# Fitting a minibinder to a cupin domain

An exposed patch of hydrophobic side chains poses a chemical problem: a binder must shield it from water, match its shape and avoid stranding polar groups without partners. Here the patch belongs to a cupin type-2 domain-containing protein from Bacteroidota, and the binder is a 64-residue miniprotein with an N-terminal loop and two helices. All structures and binding outcomes here come from computation, not measurement.

Target sequence: MNFKDIHTNEKDLETKILFTPNDGKAIAIRLANQAILKEHITTVPAFLICISGETLYEDEQGKSILLKNGDFTSIEPNVKHWLKAISESHLLLLK

Starting binder: SNFNFPFLESNEGPRALIRLLEVAQEALERMRRKGEISERAYEYLMRLMKAFIAHFRRILEERQ

Folding the sequences together gives this model.
Amino acid sequence: MNFKDIHTNEKDLETKILFTPNDGKAIAIRLANQAILKEHITTVPAFLICISGETLYEDEQGKSILLKNGDFTSIEPNVKHWLKAISESHLLLLK
Amino acid sequence: SNFNFPFLESNEGPRALIRLLEVAQEALERMRRKGEISERAYEYLMRLMKAFIAHFRRILEERQ
């Protein structure tokens, strides 16, 4: 079973909660090629991991990181951020 | 159920996630030293990753 098999591939942005240990959750995210997760904030810190594909992470503090297979970034709470998939991407979000 | 995905029903999945989380902890340490993450975010994410690791280790132990 592969991370790409988690989603139905019917939308440009798909999410699925994989597991919920006591104080957090792990969310599988699929972004279609060129899809955008428009700007938003999180009220708690998060950690974003690119499992496959290439996705650009950017935020209002000036961080700009191209996440490739195995790359990751932290997400600061209350900082506006957005994602753009340069290619179809599967990501894991821990928060 | 603790699992939403068949990948996690075998021992391969939890073991891979533990290794990934341990690498992520090392990355958080480097980011902290470089000032690339706030102390609050560092502390929160380290606790979160420790909890995830403990969760998957418990699952692997229960399957033996």

Each candidate modifies the working design, the best so far, and is compared with it. Substitutions are always in the binder, and target residues are labelled as such.

## Candidate 1

Q: Met46 and Ala51, in helix 2, have no consistent target contact. What do Met46Arg and Ala51Ser do?

A: Predicted affinity increases greatly, and both are carried forward. Ser51 hydrogen-bonds to target Asn22, and binder Arg40 now meets target Pro77. Arg46 finds no partner but may suit a solvent-facing position. Neither substitution can be credited alone.

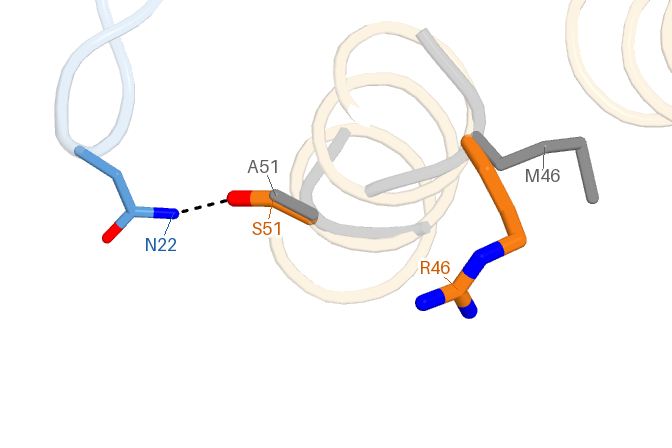
Ala51Ser and Met46Arg with target Asn22; close-ups show old side chains in gray, new ones in orange and target residues in blue. The close-ups each come from a single predicted structure, whose polar contacts are dashed; the text counts only contacts that most of the models share.

## Candidate 2

Q: Loop residue Phe5 touches target Lys16 and Leu18. In helix 2, Leu45 covers target Pro45, Ala46 and Phe47, and Phe56 meets target Phe19. How do Phe5Tyr, Leu45Ser and Phe56Tyr fare?

A: The modelled interface deteriorates sharply. Tyr5 keeps only target Lys16, while Ser45 and Tyr56 merely graze the surface. Replacing leucine with small, polar serine probably leaves a hydrophobic patch poorly covered, though the added hydroxyls elsewhere may contribute.

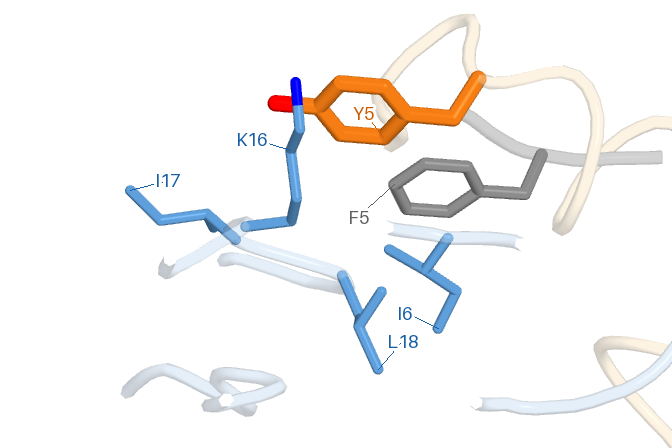
Phe5Tyr with target Ile6, Lys16, Ile17 and Leu18.

## Candidate 3

Q: In the N-terminal loop, Asn2 brushes target Thr20 and Phe7 rests against target Met1. What follows from Asn2Asp and Phe7His?

A: Predicted affinity is essentially unchanged, and the working design stays. Asp2 has no lasting contact, but His7 still reaches target Met1, suggesting that a more polar ring can serve here.

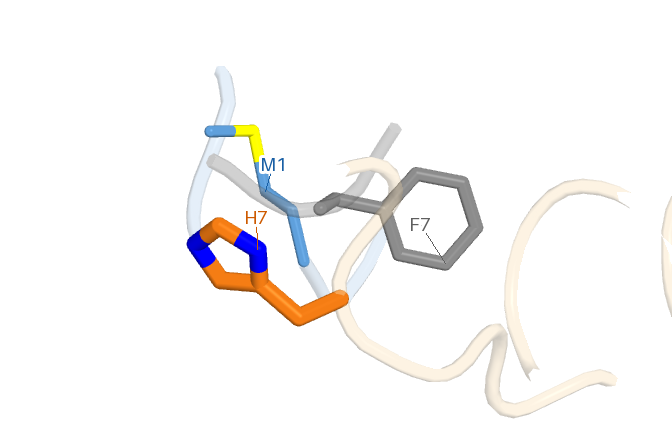
Phe7His with target Met1.

## Candidate 4

Q: What about Phe5Tyr, Pro6Trp and Ala24Ile? Phe5 contacts target Lys16 and Leu18, Pro6 meets target Met1, and Ala24 in helix 1 faces target Phe47.

A: This candidate scores far below the working design. Tyr5 and Trp6 both lose the target. Ile24 reaches target Phe47 and Ile49, but binder Leu20 loses its own contact with that isoleucine. Extra bulk may crowd helix 1 and unsettle the loop.

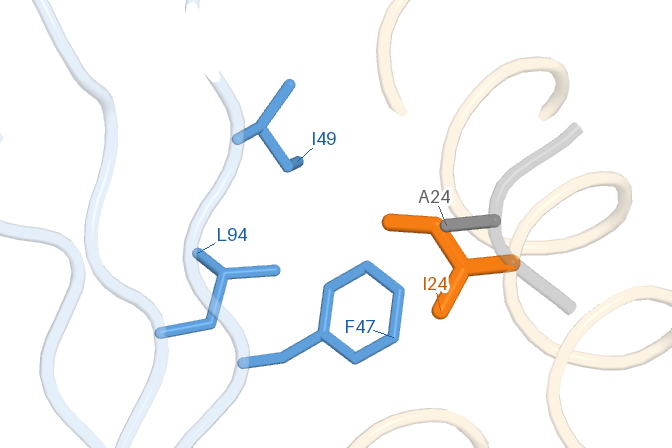
Ala24Ile with target Phe47, Ile49 and Leu94.

## Candidate 5

Q: Loop residue Phe3 skims target Leu18, and Ala16 in helix 1 has no regular partner. What do Phe3Tyr and Ala16Asp bring?

A: The pair is predicted to improve binding and joins the working design. Tyr3 lies against target Lys16, Asp16 lightly touches target Met1, and binder Leu17 also reaches that methionine. Both new side chains are more polar, which may suit the wet rim of the interface.

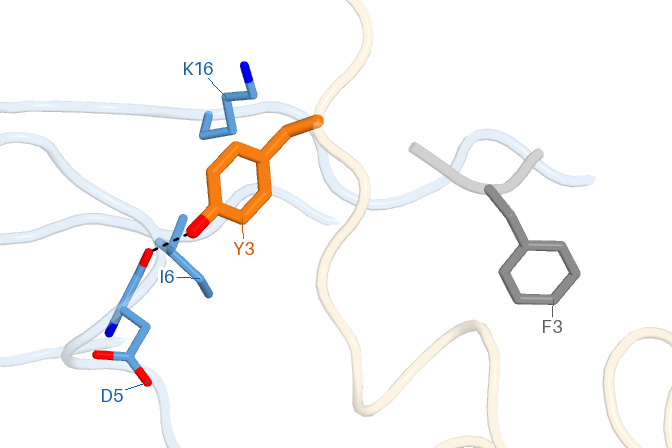
Phe3Tyr with target Asp5, Ile6 and Lys16, the old binder overlaid on the new pose.

## Candidate 6

Q: Tyr3 now touches target Lys16, while Met49 in helix 2 contacts target Phe47. How does the design respond to Tyr3Asp and Met49Leu?

A: Predicted affinity decreases steeply. Asp3 makes no stable contact despite its charge, Leu49 only brushes target Leu94, and binder Ser51 loses its hydrogen bond. The loop may need its ring, and branched leucine may lack methionine's reach toward target Phe47.

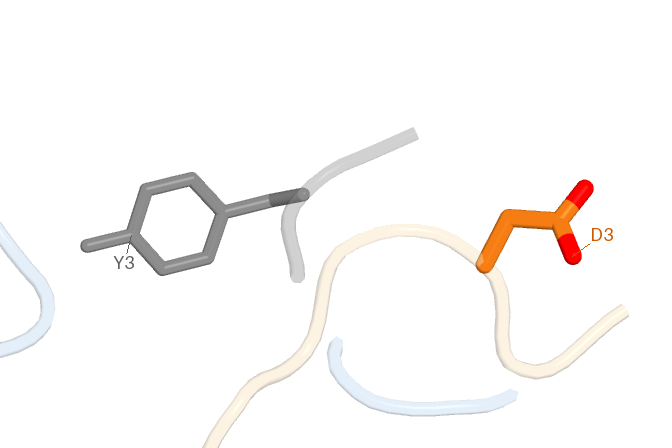
Tyr3Asp, the old binder overlaid on the new pose, with no target residue near enough to draw.

## Candidate 7

Q: Loop residue Asn4 has no dependable contact, and Ile37, between the helices, meets target Ser74. What comes of Asn4Val and Ile37Val?

A: The result scores below the working design. Val4 finds no partner, the shorter Val37 just grazes target Ser74 and Glu76, and binder Leu17 loses target Met1. These small losses do not establish which substitution is responsible.

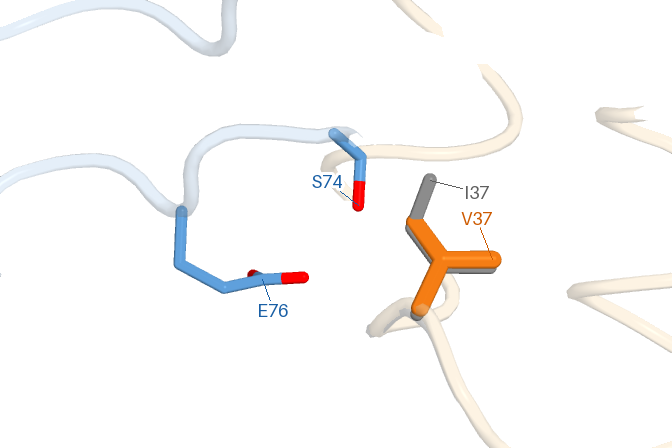
Ile37Val with target Ser74 and Glu76.

## Candidate 8

Q: And if Asn4Val is paired with His55Phe? Asn4 is unengaged, and His55 in helix 2 touches target Pro21.

A: The modelled interface deteriorates badly. Val4 reaches target Leu18, and Phe55 spans target Phe19 and Pro21. However, binder Leu17 loses target Met1 and binder Met31 loses target Phe72. In this setting, the local gains may come at the expense of helix 1's fit.

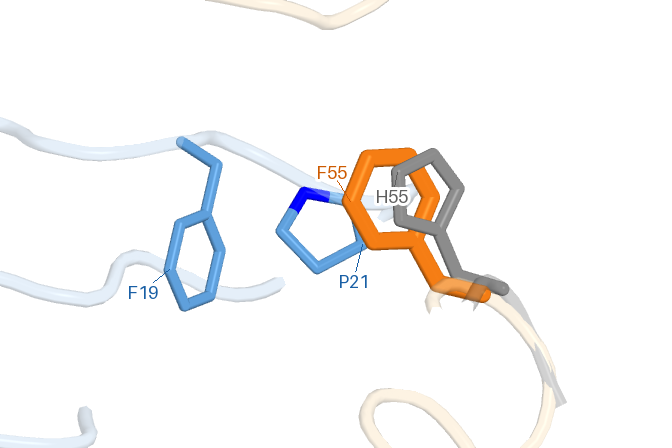
His55Phe with target Phe19 and Pro21.

## Candidate 9

Q: Asn2 has no firm contact, and Leu21 in helix 1 lightly touches target Leu94. What is the effect of Asn2Ser and Leu21Lys?

A: Together they are predicted to impair binding severely, and the binder can no longer be placed reliably. Lysine would bring a charge close to hydrophobic surface, a plausible cause that this pair does not isolate.

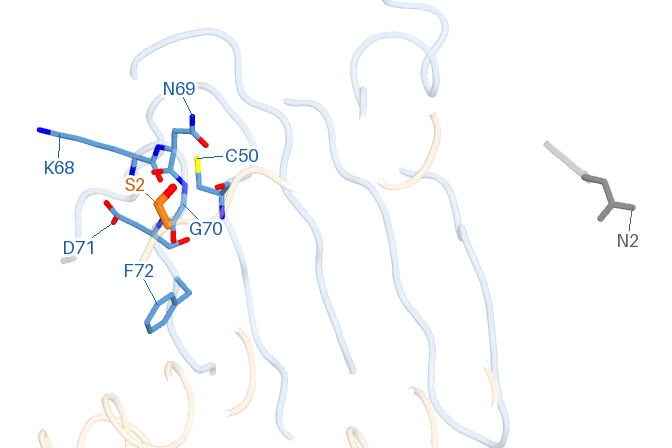
Asn2Ser overlaid on the earlier design's pose, with target Cys50 and Lys68 through Phe72.

## Candidate 10

Q: In helix 2, Met49 meets target Phe47, and Phe52 sits among target Phe19, Pro21, Gly24, Lys25 and Leu94. How do Met49Leu and Phe52Val compare?

A: They score far below the working design, and the binder shifts. Leu49 touches target Leu94 in place of Phe47, while Val52 reaches only target Phe19 and Ala26. Valine probably cannot fill the ring's space, although Met49Leu also features in an earlier large decline.

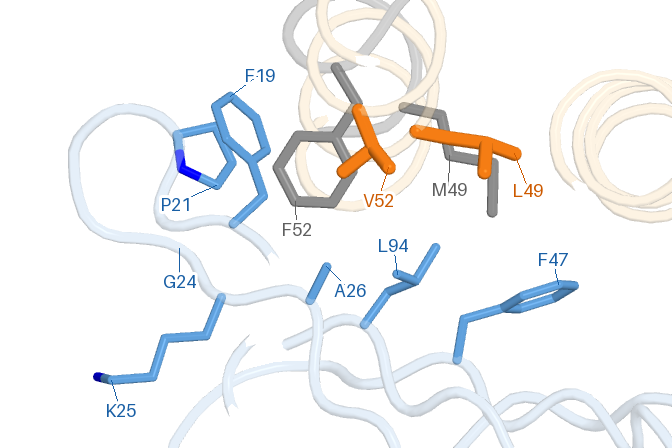
Phe52Val and Met49Leu with target Phe19, Pro21, Gly24, Lys25, Ala26, Phe47 and Leu94.

## Candidate 11

Q: Asp16 brushes target Met1, Leu48 lies against target Leu94 and Lys95, and Met49 contacts target Phe47. What happens with Asp16His, Leu48Asp and Met49Phe?

A: Predicted affinity decreases drastically, with no trustworthy binding arrangement. Aspartate could in principle pair with target Lys95, but burying it beside target Leu94 is probably costly. A rigid ring at position 49 may also fit poorly.

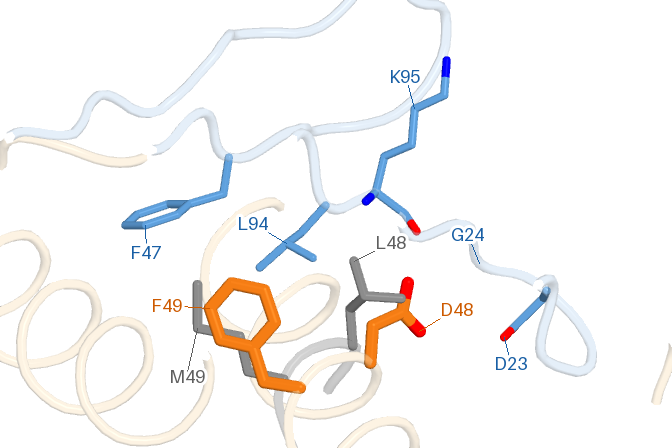
Leu48Asp and Met49Phe with target Asp23, Gly24, Phe47, Leu94 and Lys95.

## Candidate 12

Q: Loop residue Leu8 skims target Leu18, and Phe56 rests against target Phe19. Where do Leu8Ile and Phe56Ser lead?

A: The modelled interface deteriorates greatly, and the binder moves. Neither new residue holds a contact, and binder Phe7 and Leu17 lose target Met1. Serine is likely too small and polar to cover target Phe19, while isoleucine's branching may alter the loop.

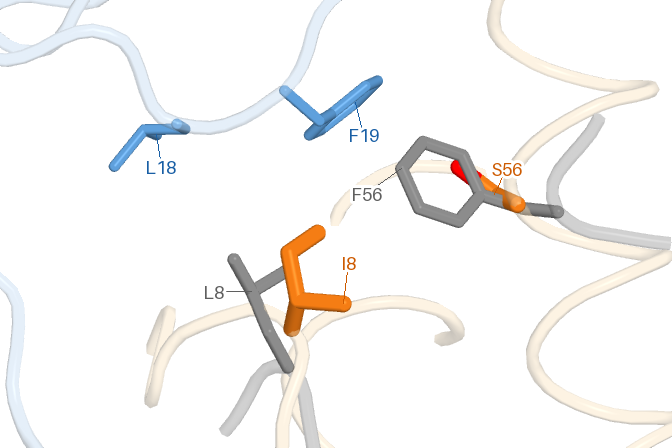
Leu8Ile and Phe56Ser with target Leu18 and Phe19.

## Candidate 13

Q: Phe5 now contacts target Ile6, Ile37 meets target Ser74, and Phe56 touches target Phe19. What do Phe5Ser, Ile37Val and Phe56Leu do together?

A: Predicted affinity increases, and all three are adopted. Ser5 and binder Tyr3 form backbone-to-backbone hydrogen bonds with target Leu18 and Thr20, respectively. Removing the ring at position 5, which tyrosine would retain, may let the loop settle along the target's strand. Leu56 preserves the contact with target Phe19, Val37 touches only lightly, and binder Ser51 loses its bond to target Asn22.

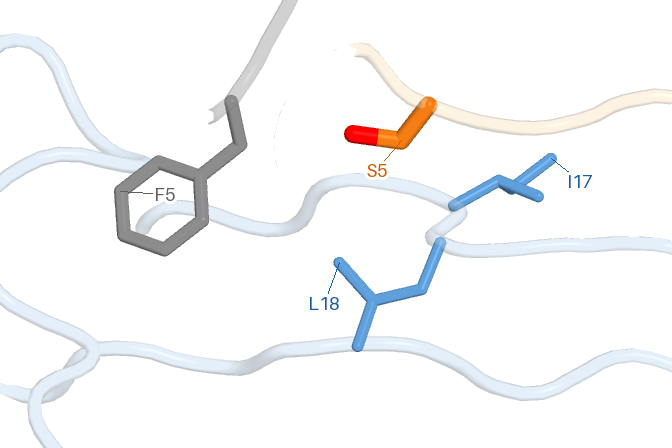
Phe5Ser with target Ile17 and Leu18, the old binder overlaid on the new pose.

## Candidate 14

Q: In helix 1, Leu20 meets target Ile49 and Val23 grazes target Phe72; His55 now spans target Phe19 and Pro21. How do Leu20Ile, Val23Ala and His55Phe perform?

A: They score about level with the working design and are not kept. Ile20 and Phe55 preserve the old contacts, while Ala23 falls out of reach. The loop's backbone bonds disappear, so either they are dispensable or something compensates.

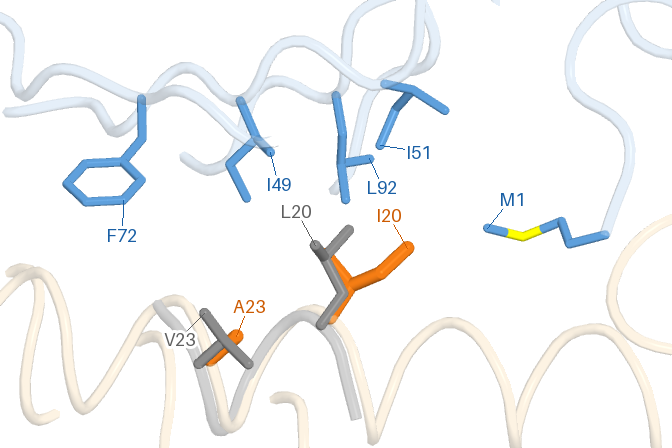
Leu20Ile and Val23Ala with target Met1, Ile49, Ile51, Phe72 and Leu92.

## Candidate 15

Q: Asp16 rests against target Met1, and Phe52 nestles among target Phe19, Pro21, Gly24, Lys25, Ala26 and Leu94. What results from Asp16Asn and Phe52Tyr?

A: The pair is predicted to impair binding substantially. Asn16 only brushes target Met1, yet Tyr52 keeps the ring's contacts and adds hydrogen bonds to the backbones of target Lys25 and Lys95. The contacts alone do not explain the decline; burying a hydroxyl or losing Asp16's charge might.

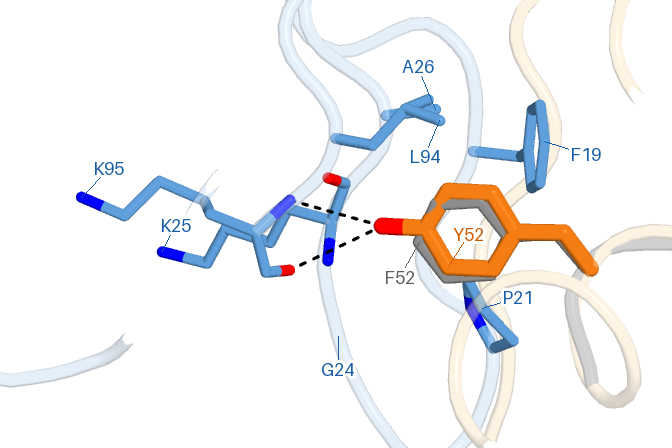
Phe52Tyr with target Phe19, Pro21, Gly24, Lys25, Ala26, Leu94 and Lys95.

## Candidate 16

Q: Asn4 now skims target Leu18 and Phe19, and His55 touches target Phe19 and Pro21. What do Asn4Val and His55Phe do in this background?

A: The modelled interface improves, and both enter the working design. Their own partners are unchanged, but binder Leu8 gains target Met1 and Leu18, and binder Leu17 gains target Leu18. The same pair scores far lower in candidate 8, so its value apparently depends on candidate 13's substitutions, perhaps through the repositioned loop.

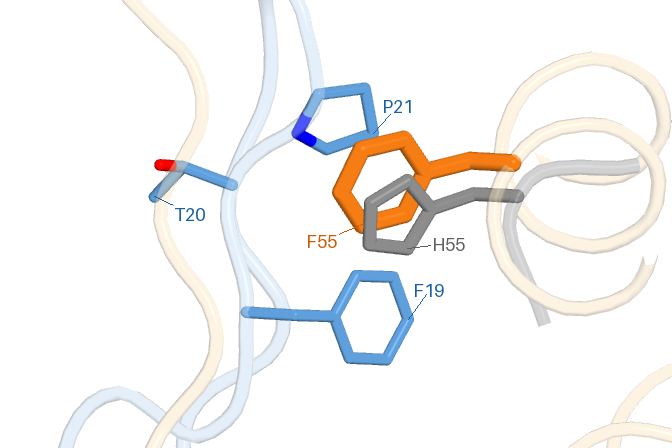
His55Phe with target Phe19, Thr20 and Pro21.

## Candidate 17

Q: Early in helix 2, Arg40 touches target Pro77, and Tyr44 covers target Val44 and Pro45. What is the outcome of Arg40Trp and Tyr44Arg?

A: Predicted affinity decreases. Both retain their contacts, with Trp40 adding target Pro45 and Arg44 forming a salt bridge to target Asp23. Meanwhile, binder Asn2 loses target Pro21 and Asn22, and binder Tyr3 loses its backbone pairing with target Thr20. An exposed salt bridge may be worth too little to offset this.

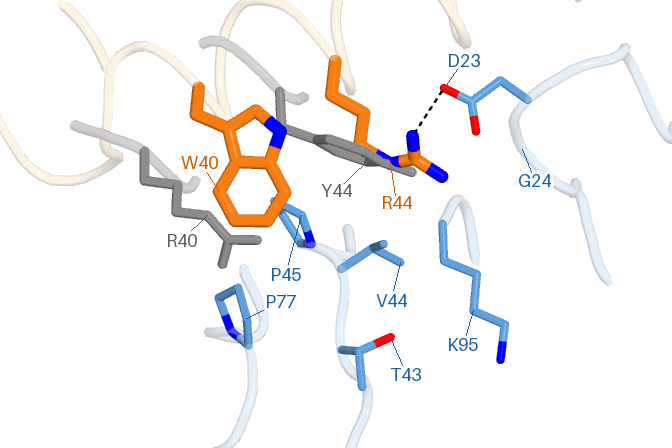
Tyr44Arg and Arg40Trp with target Asp23, Val44, Pro45, Pro77 and Lys95.

## Candidate 18

Q: Leu8 contacts target Met1, Leu18 and Phe19; Ser38, between the helices, hydrogen-bonds to target Glu76; and Leu56 meets target Phe19. How do Leu8Val, Ser38Asn and Leu56Ile fare?

A: This candidate scores far below the working design. All three positions lose their target contacts. Side chains that branch near the backbone may lack leucine's reach, and asparagine may not reproduce serine's bonding geometry.

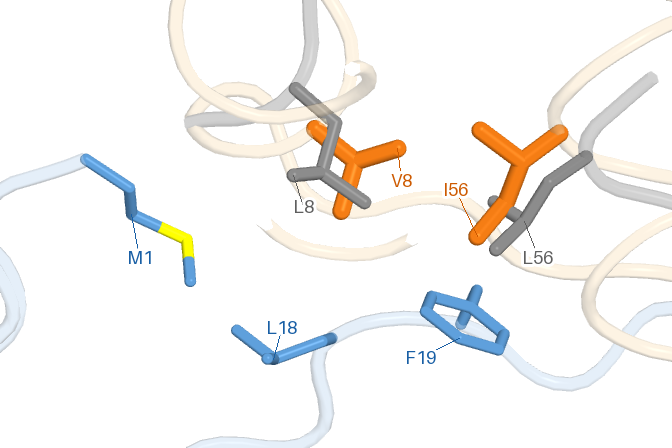
Leu8Val and Leu56Ile with target Met1, Leu18 and Phe19.

## The resulting design

Candidate 16 is the best overall, scoring far above the start with a confidently predicted interface. It carries Phe3Tyr, Asn4Val, Phe5Ser, Ala16Asp, Ile37Val, Met46Arg, Ala51Ser, His55Phe and Phe56Leu.

Final binder: SNYVSPFLESNEGPRDLIRLLEVAQEALERMRRKGEVSERAYEYLRRLMKSFIAFLRRILEERQ

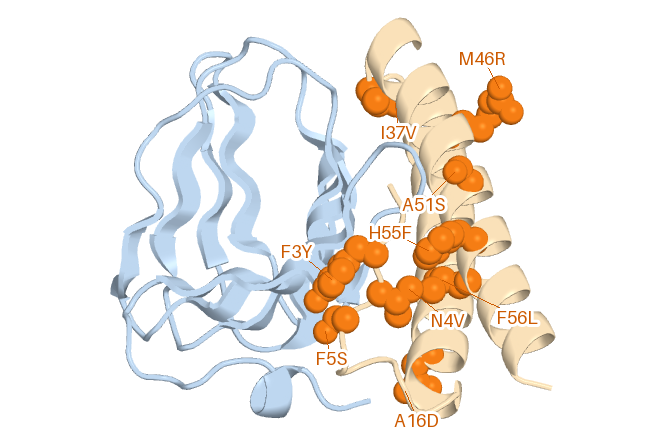
The final complex, with the target in pale blue, the binder in pale orange and side chains that differ from the start as orange spheres.

## What this target wants

The predictions favor a well-fitted hydrophobic center, though grouped substitutions make individual preferences tentative. Binder helix 2 supplies Leu45 and flexible Met49 against target Phe47, Leu48 against target Leu94, and Phe52 in the hollow bounded by target Phe19, Pro21 and Leu94. Binder Phe55 and Leu56 further cover target Phe19. Helix 1 adds nonpolar Leu17, Leu20, Leu21, Met31 and a small Ala24.

At the edges, the predictions favor a binder loop with aromatic Tyr3, small Ser5 and hydrophobic Leu8, its backbone bonding to target Leu18 and Thr20. Binder Asp16 hydrogen-bonds to the backbone of target Met1, and binder Ser38 to target Glu76.

They disfavor designs with charges at binder positions 21 or 48, serine at 45 or 56, leucine at 49, or valine or tyrosine at 52. An added hydrogen bond or salt bridge does not guarantee higher predicted affinity, and a substitution is worth retesting once its surroundings change.